# Reading a minibinder's interface with a Roseivirga cupin

The surface this binder covers is a mix of strands and loops, where aromatic and aliphatic side chains sit among histidines and lysines. It belongs to a cupin type-2 domain-containing protein from Roseivirga.

Target sequence: MNHQFKINALEYTEGKVKGFAGSPLLELKNGAVKMVKVAAHSEYPKHVHPQKTEYAFVVEGTPEFEIDDNTYQCQPGEFYVFPTQAKHKIVNKGDGECVLLIGSINN

The starting binder has three helices and a C-terminal tail: MSKLTEEEFIEKLRAIAEEGQENGEDANDIVERLFELAEQYAKDTGIDIDEVEMIMFDVEDESGLFDDYG

Predicted structure:
Amino acid sequence: MNHQFKINALEYTEGKVKGFAGSPLLELKNGAVKMVKVAAHSEYPKHVHPQKTEYAFVVEGTPEFEIDDNTYQCQPGEFYVFPTQAKHKIVNKGDGECVLLIGSINN
Amino acid sequence: MSKLTEEEFIEKLRAIAEEGQENGEDANDIVERLFELAEQYAKDTGIDIDEVEMIMFDVEDESGLFDDYG
């Protein structure tokens, strides 16, 4: 287990959604924490997580979060919670990359 | 056109999600296909689209489509 991570030295792997790449920081049975980079002009489709709560801390950029029927224009330093069963979508409409710390807690 | 049963609808959703992931399709493209089927199912059955959409989201979750980074 790695105890220290330097955000500017992480290696990112692209996932199933184009424009979204991540680097794991912590992986447990009941949760995880990862850094996520969101490319310019990218979106993560609206979806739900039936059995976990996610949260996101905005490190860099100004993404847009849709959470249920609300839309948020995000700023660095803001923290957002995606409750279990909440419909959510992550959008980067800007020309620059966004950097998020995303975590999850099962059940 | 004959109406799908809910079981047949779910099976078709699963097939789209599994095939799309197997083929390495971007998840946005897979979701577009899933939602097109869901819209048609809602239209054919008269079930509220919000209710049908929740069935679609459950299939997306069980397939692991959105396990990564969001």

Every structure and outcome here is computed, with no affinity measurement behind it. Each trial mutates the working design, the best binder so far.

## Trial 1: N28Q, D61Y, F66L, G70V

Binder Asn28 (helix 2) touches target Glu43 and Pro45, and Asp61 (helix 3) meets Pro50. In the tail, Phe66 lies against target Val17, Tyr44, Pro45 and His47, while Gly70 hydrogen-bonds to histidines. True or false: these mutations would cost the binder some binding.

Result: False; it gains predicted binding, and this becomes the working design. Val70 packs against target Val36, Tyr44, Ile90 and Ile102, plausibly filling a hydrophobic pocket that glycine left empty. Gln28 adds a hydrogen bond to target Lys18, Leu66 loses Val17, and Tyr61 makes no steady contact. No mutation can claim the gain alone.

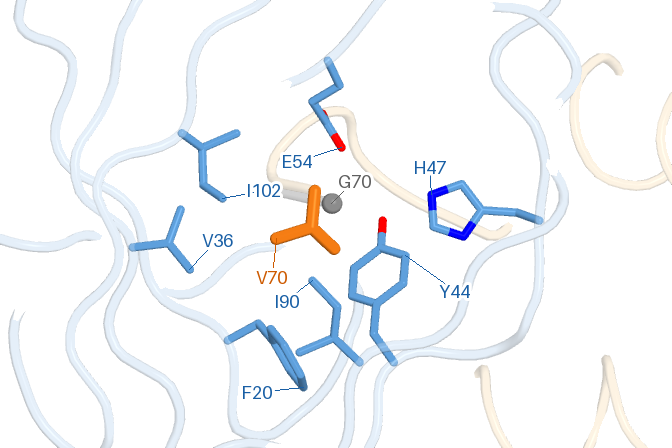
G70V near target Val36, Tyr44, Ile90 and Ile102, with the old side chain gray, the new orange and the target blue. Only one of the repeated predictions is pictured each time, with dashes for its possible hydrogen bonds; the discussion ignores those that don't recur across predictions.

## Trial 2: Q28L, D50L, F57R, D67Y

Binder Gln28 hydrogen-bonds to target backbone, and the tail's Asp67 to Lys16 and Tyr44. On helix 3, Asp50 pairs with target Lys87, and Phe57 rests on Lys46, His47, Val48 and Lys87. Is binding diminished in this variant?

Result: Yes, predicted binding is greatly diminished, and no reliable pose emerges. Removing acids and placing arginine among lysines probably suits this surface poorly.

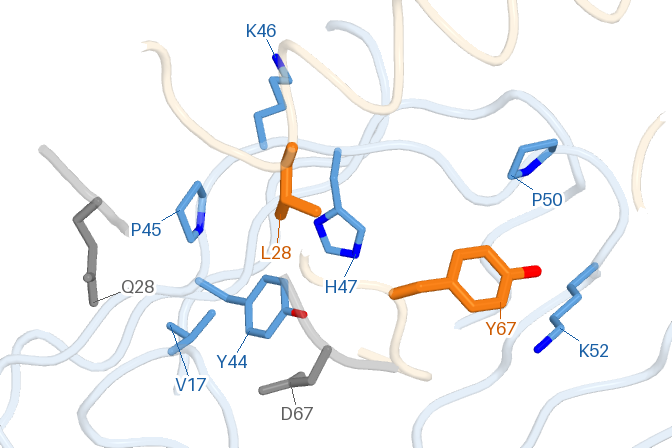
D67Y and Q28L with target Val17, Tyr44 and Pro45.

## Trial 3: V31F, M54Q, F57A

Binder Val31 (helix 2) touches target Pro45, Met54 (helix 3) grazes Gln85 and Lys87, and Phe57 covers the patch around Val48. True or false: these mutations make a weaker binder.

Result: True, it is predicted to be far weaker. Phe31 still meets target Pro45 and Gln54 stays peripheral, but Ala57 reaches only Val48. Losing the ring's broad coverage is a likely cause.

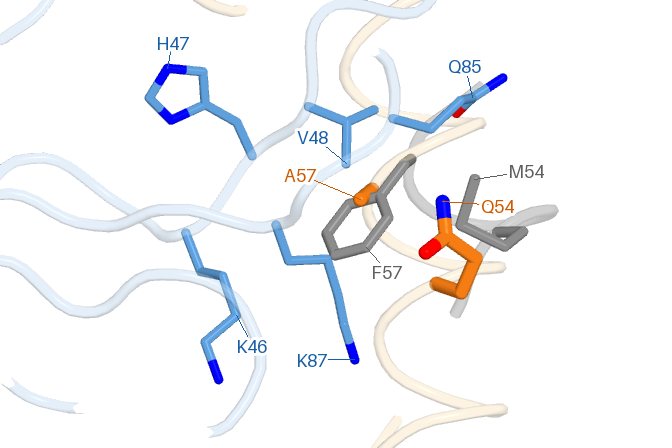
F57A and M54Q with target Lys46, His47, Val48 and Lys87.

## Trial 4: F57E, L66V, D68F, V70I

Binder Phe57 covers the target's Val48 patch, Leu66 sits on Tyr44, Pro45 and His47, Asp68 bonds through its backbone to Lys34, and Val70 occupies the pocket. Would these mutations impair recognition?

Result: Yes, predicted recognition is severely impaired, with no dependable placement. Several packing residues change together, so the cause is unresolved.

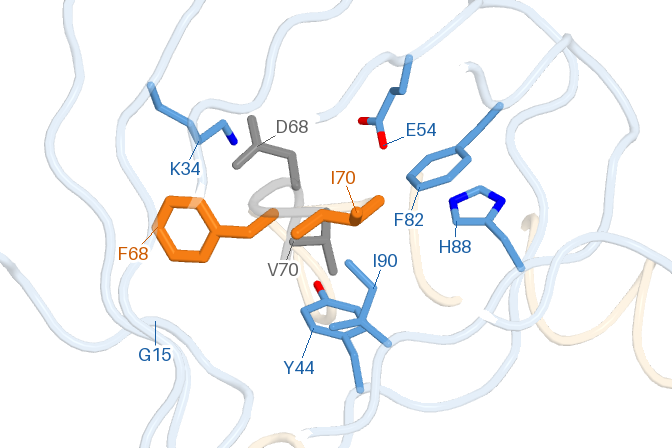
V70I and D68F with target Lys34, Tyr44 and Ile90.

## Trial 5: Q28E, D68R, Y69T

Binder Gln28 bonds to target Lys18 and Glu43, and Asp68 to Lys34. The tail's Tyr69 bonds to target Thr13 and lies over Gly15, Phe20, Ala21 and Gly22. How do these substitutions alter the interaction?

Result: The predicted interaction is diminished. Glu28 loses its hydrogen bonds, Arg68's backbone meets target Lys52, and Thr69 shifts to Lys34 and Ile102. Binder Val70 loses much of its pocket packing, suggesting that a displaced tail contributes.

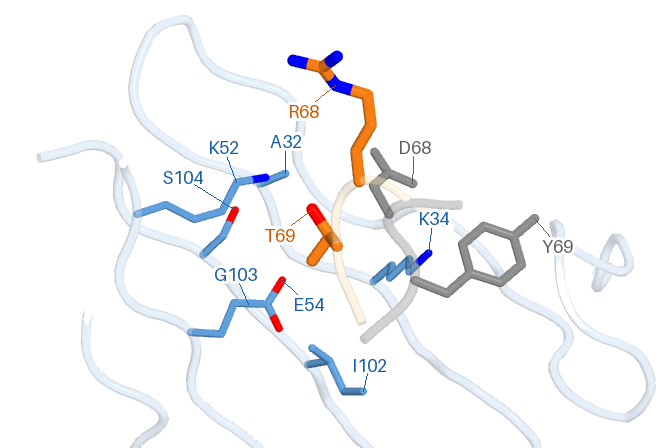
Y69T and D68R with target Lys34, Lys52 and Ile102.

## Trial 6: A27F, L65N, V70I

Binder Ala27 (helix 2) and Leu65 (tail) only brush the target near Lys16, while Val70 sits in the pocket. True or false: this trio would cost some binding.

Result: True, much of the predicted binding is lost. Phe27 reaches target Pro45 and Asn65 remains marginal. Ile70 meets target Phe20, Lys34 and Tyr44 but leaves Val36, Ile90 and Ile102, hinting that even an extra methylene fits poorly.

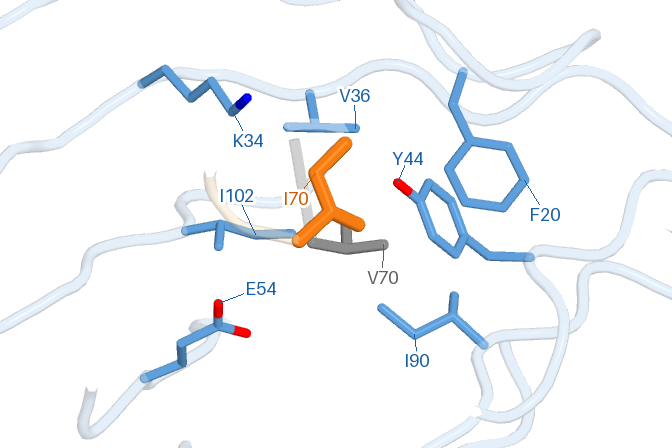
V70I with target Phe20, Val36, Ile90 and Ile102.

## Trial 7: Q28I, D58H, G64E, L65V

Binder Gln28 bonds to target backbone beside Pro45, and Asp58 (helix 3) has no steady partner. Gly64, entering the tail, bonds to target Lys16, which Leu65 skims. Is binding diminished here?

Result: No; predicted binding is enhanced, and these mutations join the working design. Ile28 packs against target Val17 and Pro45, while His58 meets Pro50 and hydrogen-bonds to Gln85. Glu64 and Val65 behave like their predecessors. Better coverage of nonpolar side chains may explain the gain.

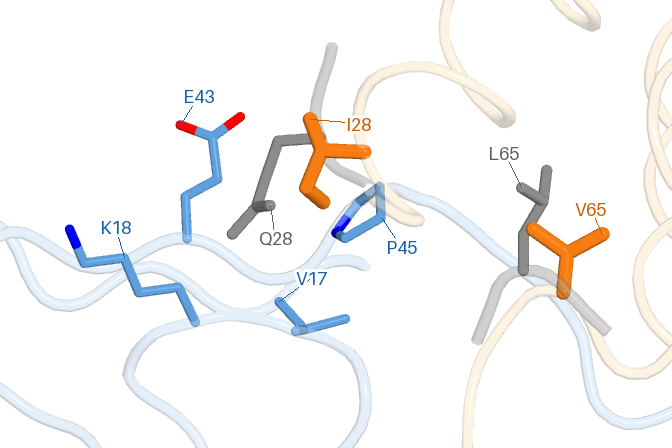
Q28I and L65V with target Val17, Lys18 and Pro45.

## Trial 8: E64K, L66S, D67M, D68A

In the binder's tail, Glu64 bonds to target Lys16, Leu66 covers Tyr44 to His47, Asp67 bonds to Lys16 and Tyr44, and Asp68 pairs with Lys34. True or false: these changes weaken the binder.

Result: True, it is predicted to be much weaker, and its position becomes uncertain. The tail loses acids and a hydrophobic side chain, probably a poor match for nearby target lysines and rings.

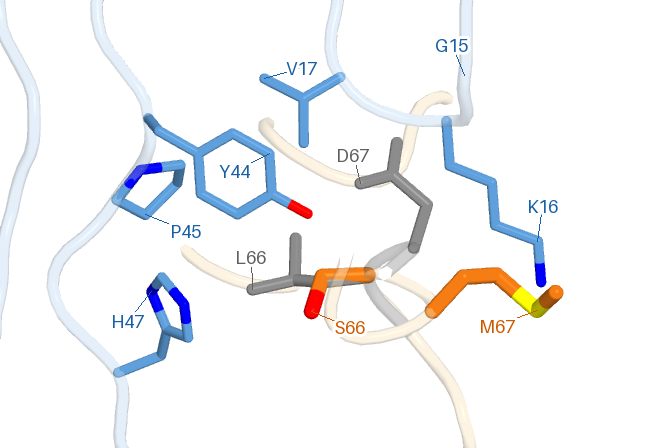
L66S and D67M with target Lys16, Tyr44, Pro45 and His47.

## Trial 9: I28Q, S63Q, Y69N, V70R

Binder Ile28 touches target Val17 and Pro45, Ser63 (helix 3) has no steady contact, Tyr69 lies over Phe20, and Val70 fills the pocket. Would recognition suffer?

Result: Yes, predicted recognition suffers badly. Gln28 loses target Val17, Gln63 stays free, and Asn69 adds a hydrogen bond but covers less. Arg70 pairs with target Glu54, yet approaches the like-charged Lys52 and abandons Val36 and Ile102. The salt bridge apparently cannot offset the losses.

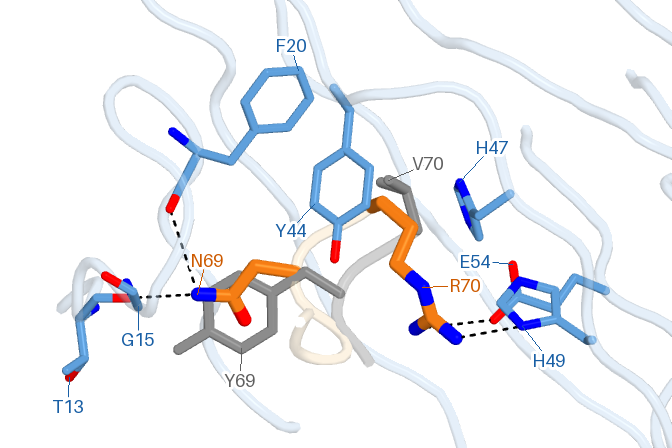
V70R and Y69N with target Phe20, Tyr44, His49 and Glu54.

## Trial 10: E18R, F35E, Y69L

Binder Glu18 (helix 1) has no steady partner, Phe35 (helix 2) grazes target Lys46, and Tyr69 spans Gly15 and Phe20 to Gly22. How does the interaction respond?

Result: The predicted interaction is essentially unaltered, and the working design stays. Arg18 and Glu35 make no steady contact, and Leu69 keeps only a backbone bond, now to target Lys34. Binder Asp68 gains a salt bridge to target Lys52, which may compensate. Tyr69 seems replaceable in this setting.

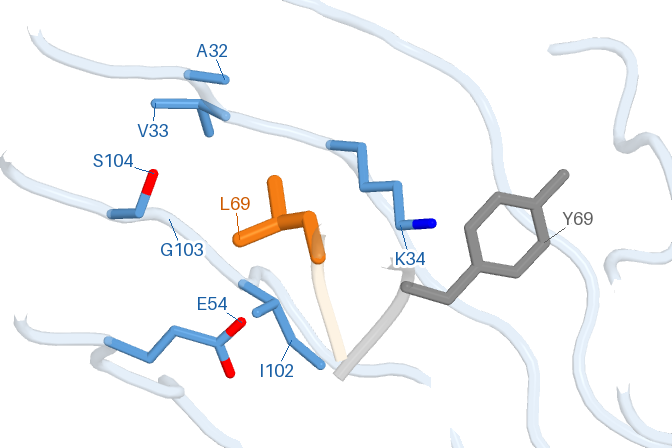
Y69L with target Ala32, Lys34 and Ile102.

## Trial 11: D50P, E53K, Y69N

On binder helix 3, Asp50 and Glu53 form salt bridges with target Lys87, while Tyr69 lies over Phe20. True or false: these mutations would cost binding.

Result: True, predicted binding falls steeply, leaving no trustworthy pose. Removing both acids and setting a lysine near target Lys87 could turn attraction into repulsion.

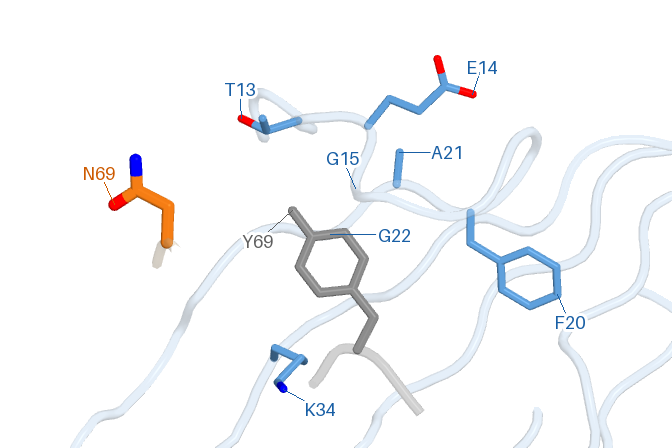
Y69N, overlaid on the earlier design's pose, with target Thr13, Gly15 and Phe20.

## Trial 12: D26S, M54W, H58Y, Y61F

Binder Asp26, in a loop, brushes target Lys16. Met54 now packs against target Val48, Gln85 and Lys87, His58 meets Pro50 and Gln85, and Tyr61 touches Pro50. Is binding diminished?

Result: Yes, predicted binding is diminished. Trp54 and Phe61 keep the same partners, while Tyr58 loses target Gln85 and Ser26 loses Lys16. These modest changes do not clearly explain the drop.

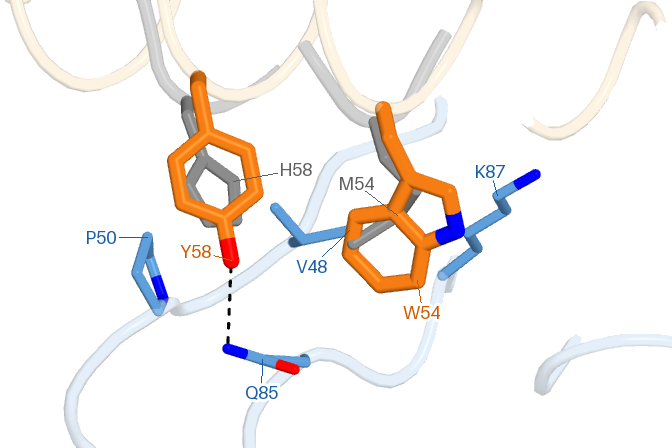
M54W and H58Y with target Val48, Pro50, Gln85 and Lys87.

## Trial 13: E60A, L66A, D67Q, Y69F

Binder Glu60 (helix 3) skims target Lys46 and His47. Leu66 and Asp67 both contact target Tyr44, and Tyr69 bonds to Thr13. True or false: this variant is a weaker binder.

Result: True, it is predicted to be far weaker, with no convincing pose. Trimming Leu66 and neutralizing Asp67 may release the tail from target Tyr44.

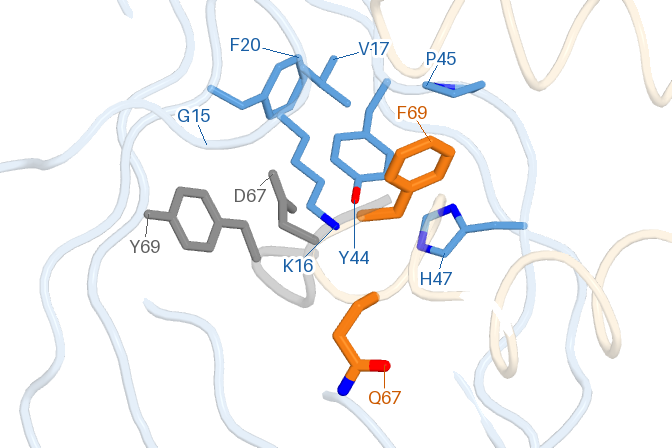
Y69F and D67Q, overlaid on the earlier design's pose, with target Lys16, Phe20 and Tyr44.

## Trial 14: Q21H, Y61Q, D67N

Binder Gln21 (helix 1) grazes target Lys16, Tyr61 rests on Pro50, and Asp67 bonds to Lys16 and Tyr44. Would recognition be impaired?

Result: Yes, predicted recognition drops sharply, and the binder cannot be placed reliably. Asparagine keeps aspartate's shape but lacks its charge and accepts fewer hydrogen bonds. That may matter, as may losing the Tyr61 ring.

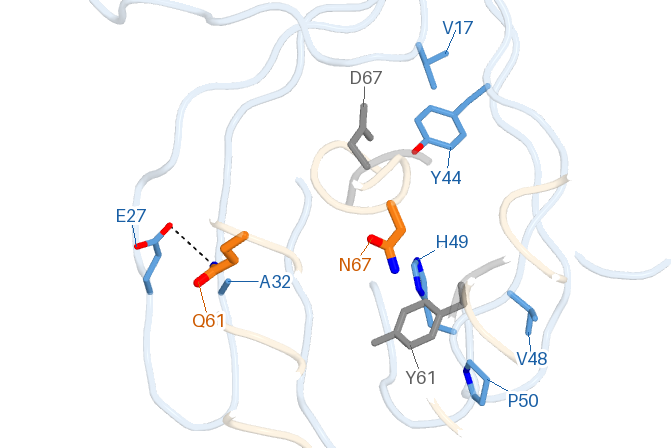
D67N and Y61Q with target Val17, Tyr44 and Pro50.

## Trial 15: F35W, D50S, E53M, F57D

Binder Phe35 brushes target Lys46, Asp50 and Glu53 pair with Lys87, and Phe57 covers the Val48 patch. What happens to the interaction?

Result: The predicted interaction is greatly diminished, and no clear pose remains. Helix 3 probably misses both its salt-bridging acids and its ring, whose packing aspartate cannot supply.

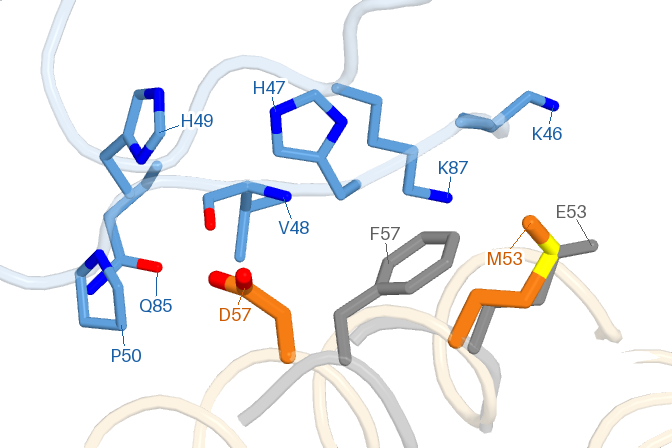
F57D and E53M, overlaid on the earlier design's pose, with target Lys46, Val48 and Lys87.

## Trial 16: K43R, I49Y, H58F

Binder Lys43 (helix 2) and Ile49 (helix 3) have no steady target contact, while His58 touches target Pro50 and bonds to Gln85. True or false: these mutations would cost binding.

Result: False; predicted binding improves, and the mutations are kept. Phe58 gives up the hydrogen bond but packs against target Val48, Pro50 and Gln85. That wider nonpolar contact is the likeliest reason, though Arg43 and Tyr49, still without partners, could help indirectly.

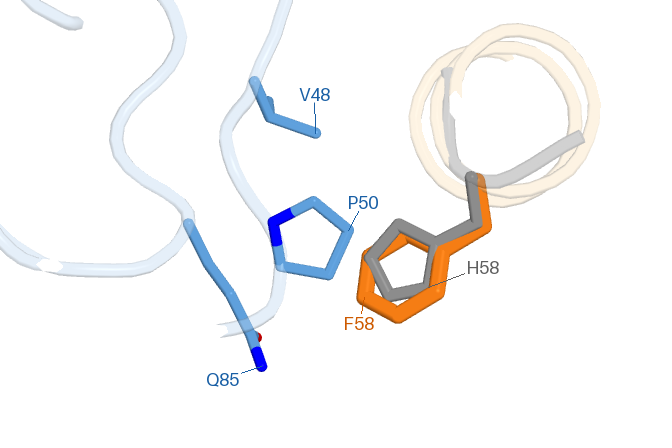
H58F with target Val48, Pro50 and Gln85.

## The final design

The best design combines trials 1, 7 and 16, and is predicted to bind far better than the start: MSKLTEEEFIEKLRAIAEEGQENGEDAIDIVERLFELAEQYARDTGIDYDEVEMIMFFVEYESEVLDDYV

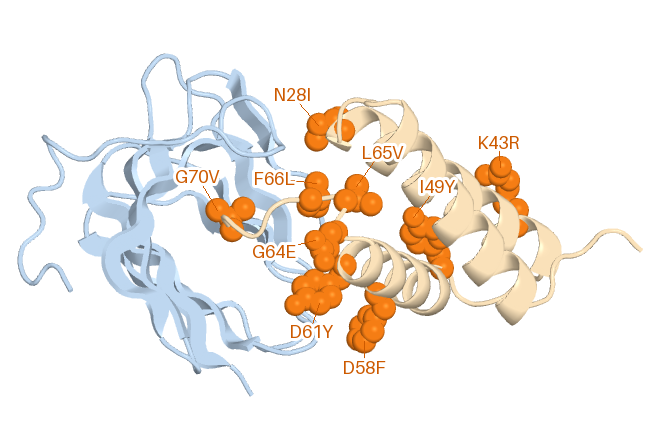
The final complex, target pale blue and binder pale orange, with side chains that differ from the start as orange spheres.

## What this target wants

The predictions favor a tail ending in a compact hydrophobic residue, with binder Val70 among target Val36, Tyr44, Ile90 and Ile102. Binder Leu66 and Asp67 hold the region around target Tyr44, while Tyr69 appears more negotiable.

Along the binder's helices, they favor Ile28 against target Val17 and Pro45, aromatic rings at 57, 58 and 61 across the Lys46 to Pro50 loop, and acids at 50 and 53 facing Lys87.

The changes to avoid are replacing Phe57 or Asp67, shrinking Leu66, enlarging Val70 and removing the acids beside target Lys87. Each appears only in variants predicted to bind far worse, although always alongside other mutations.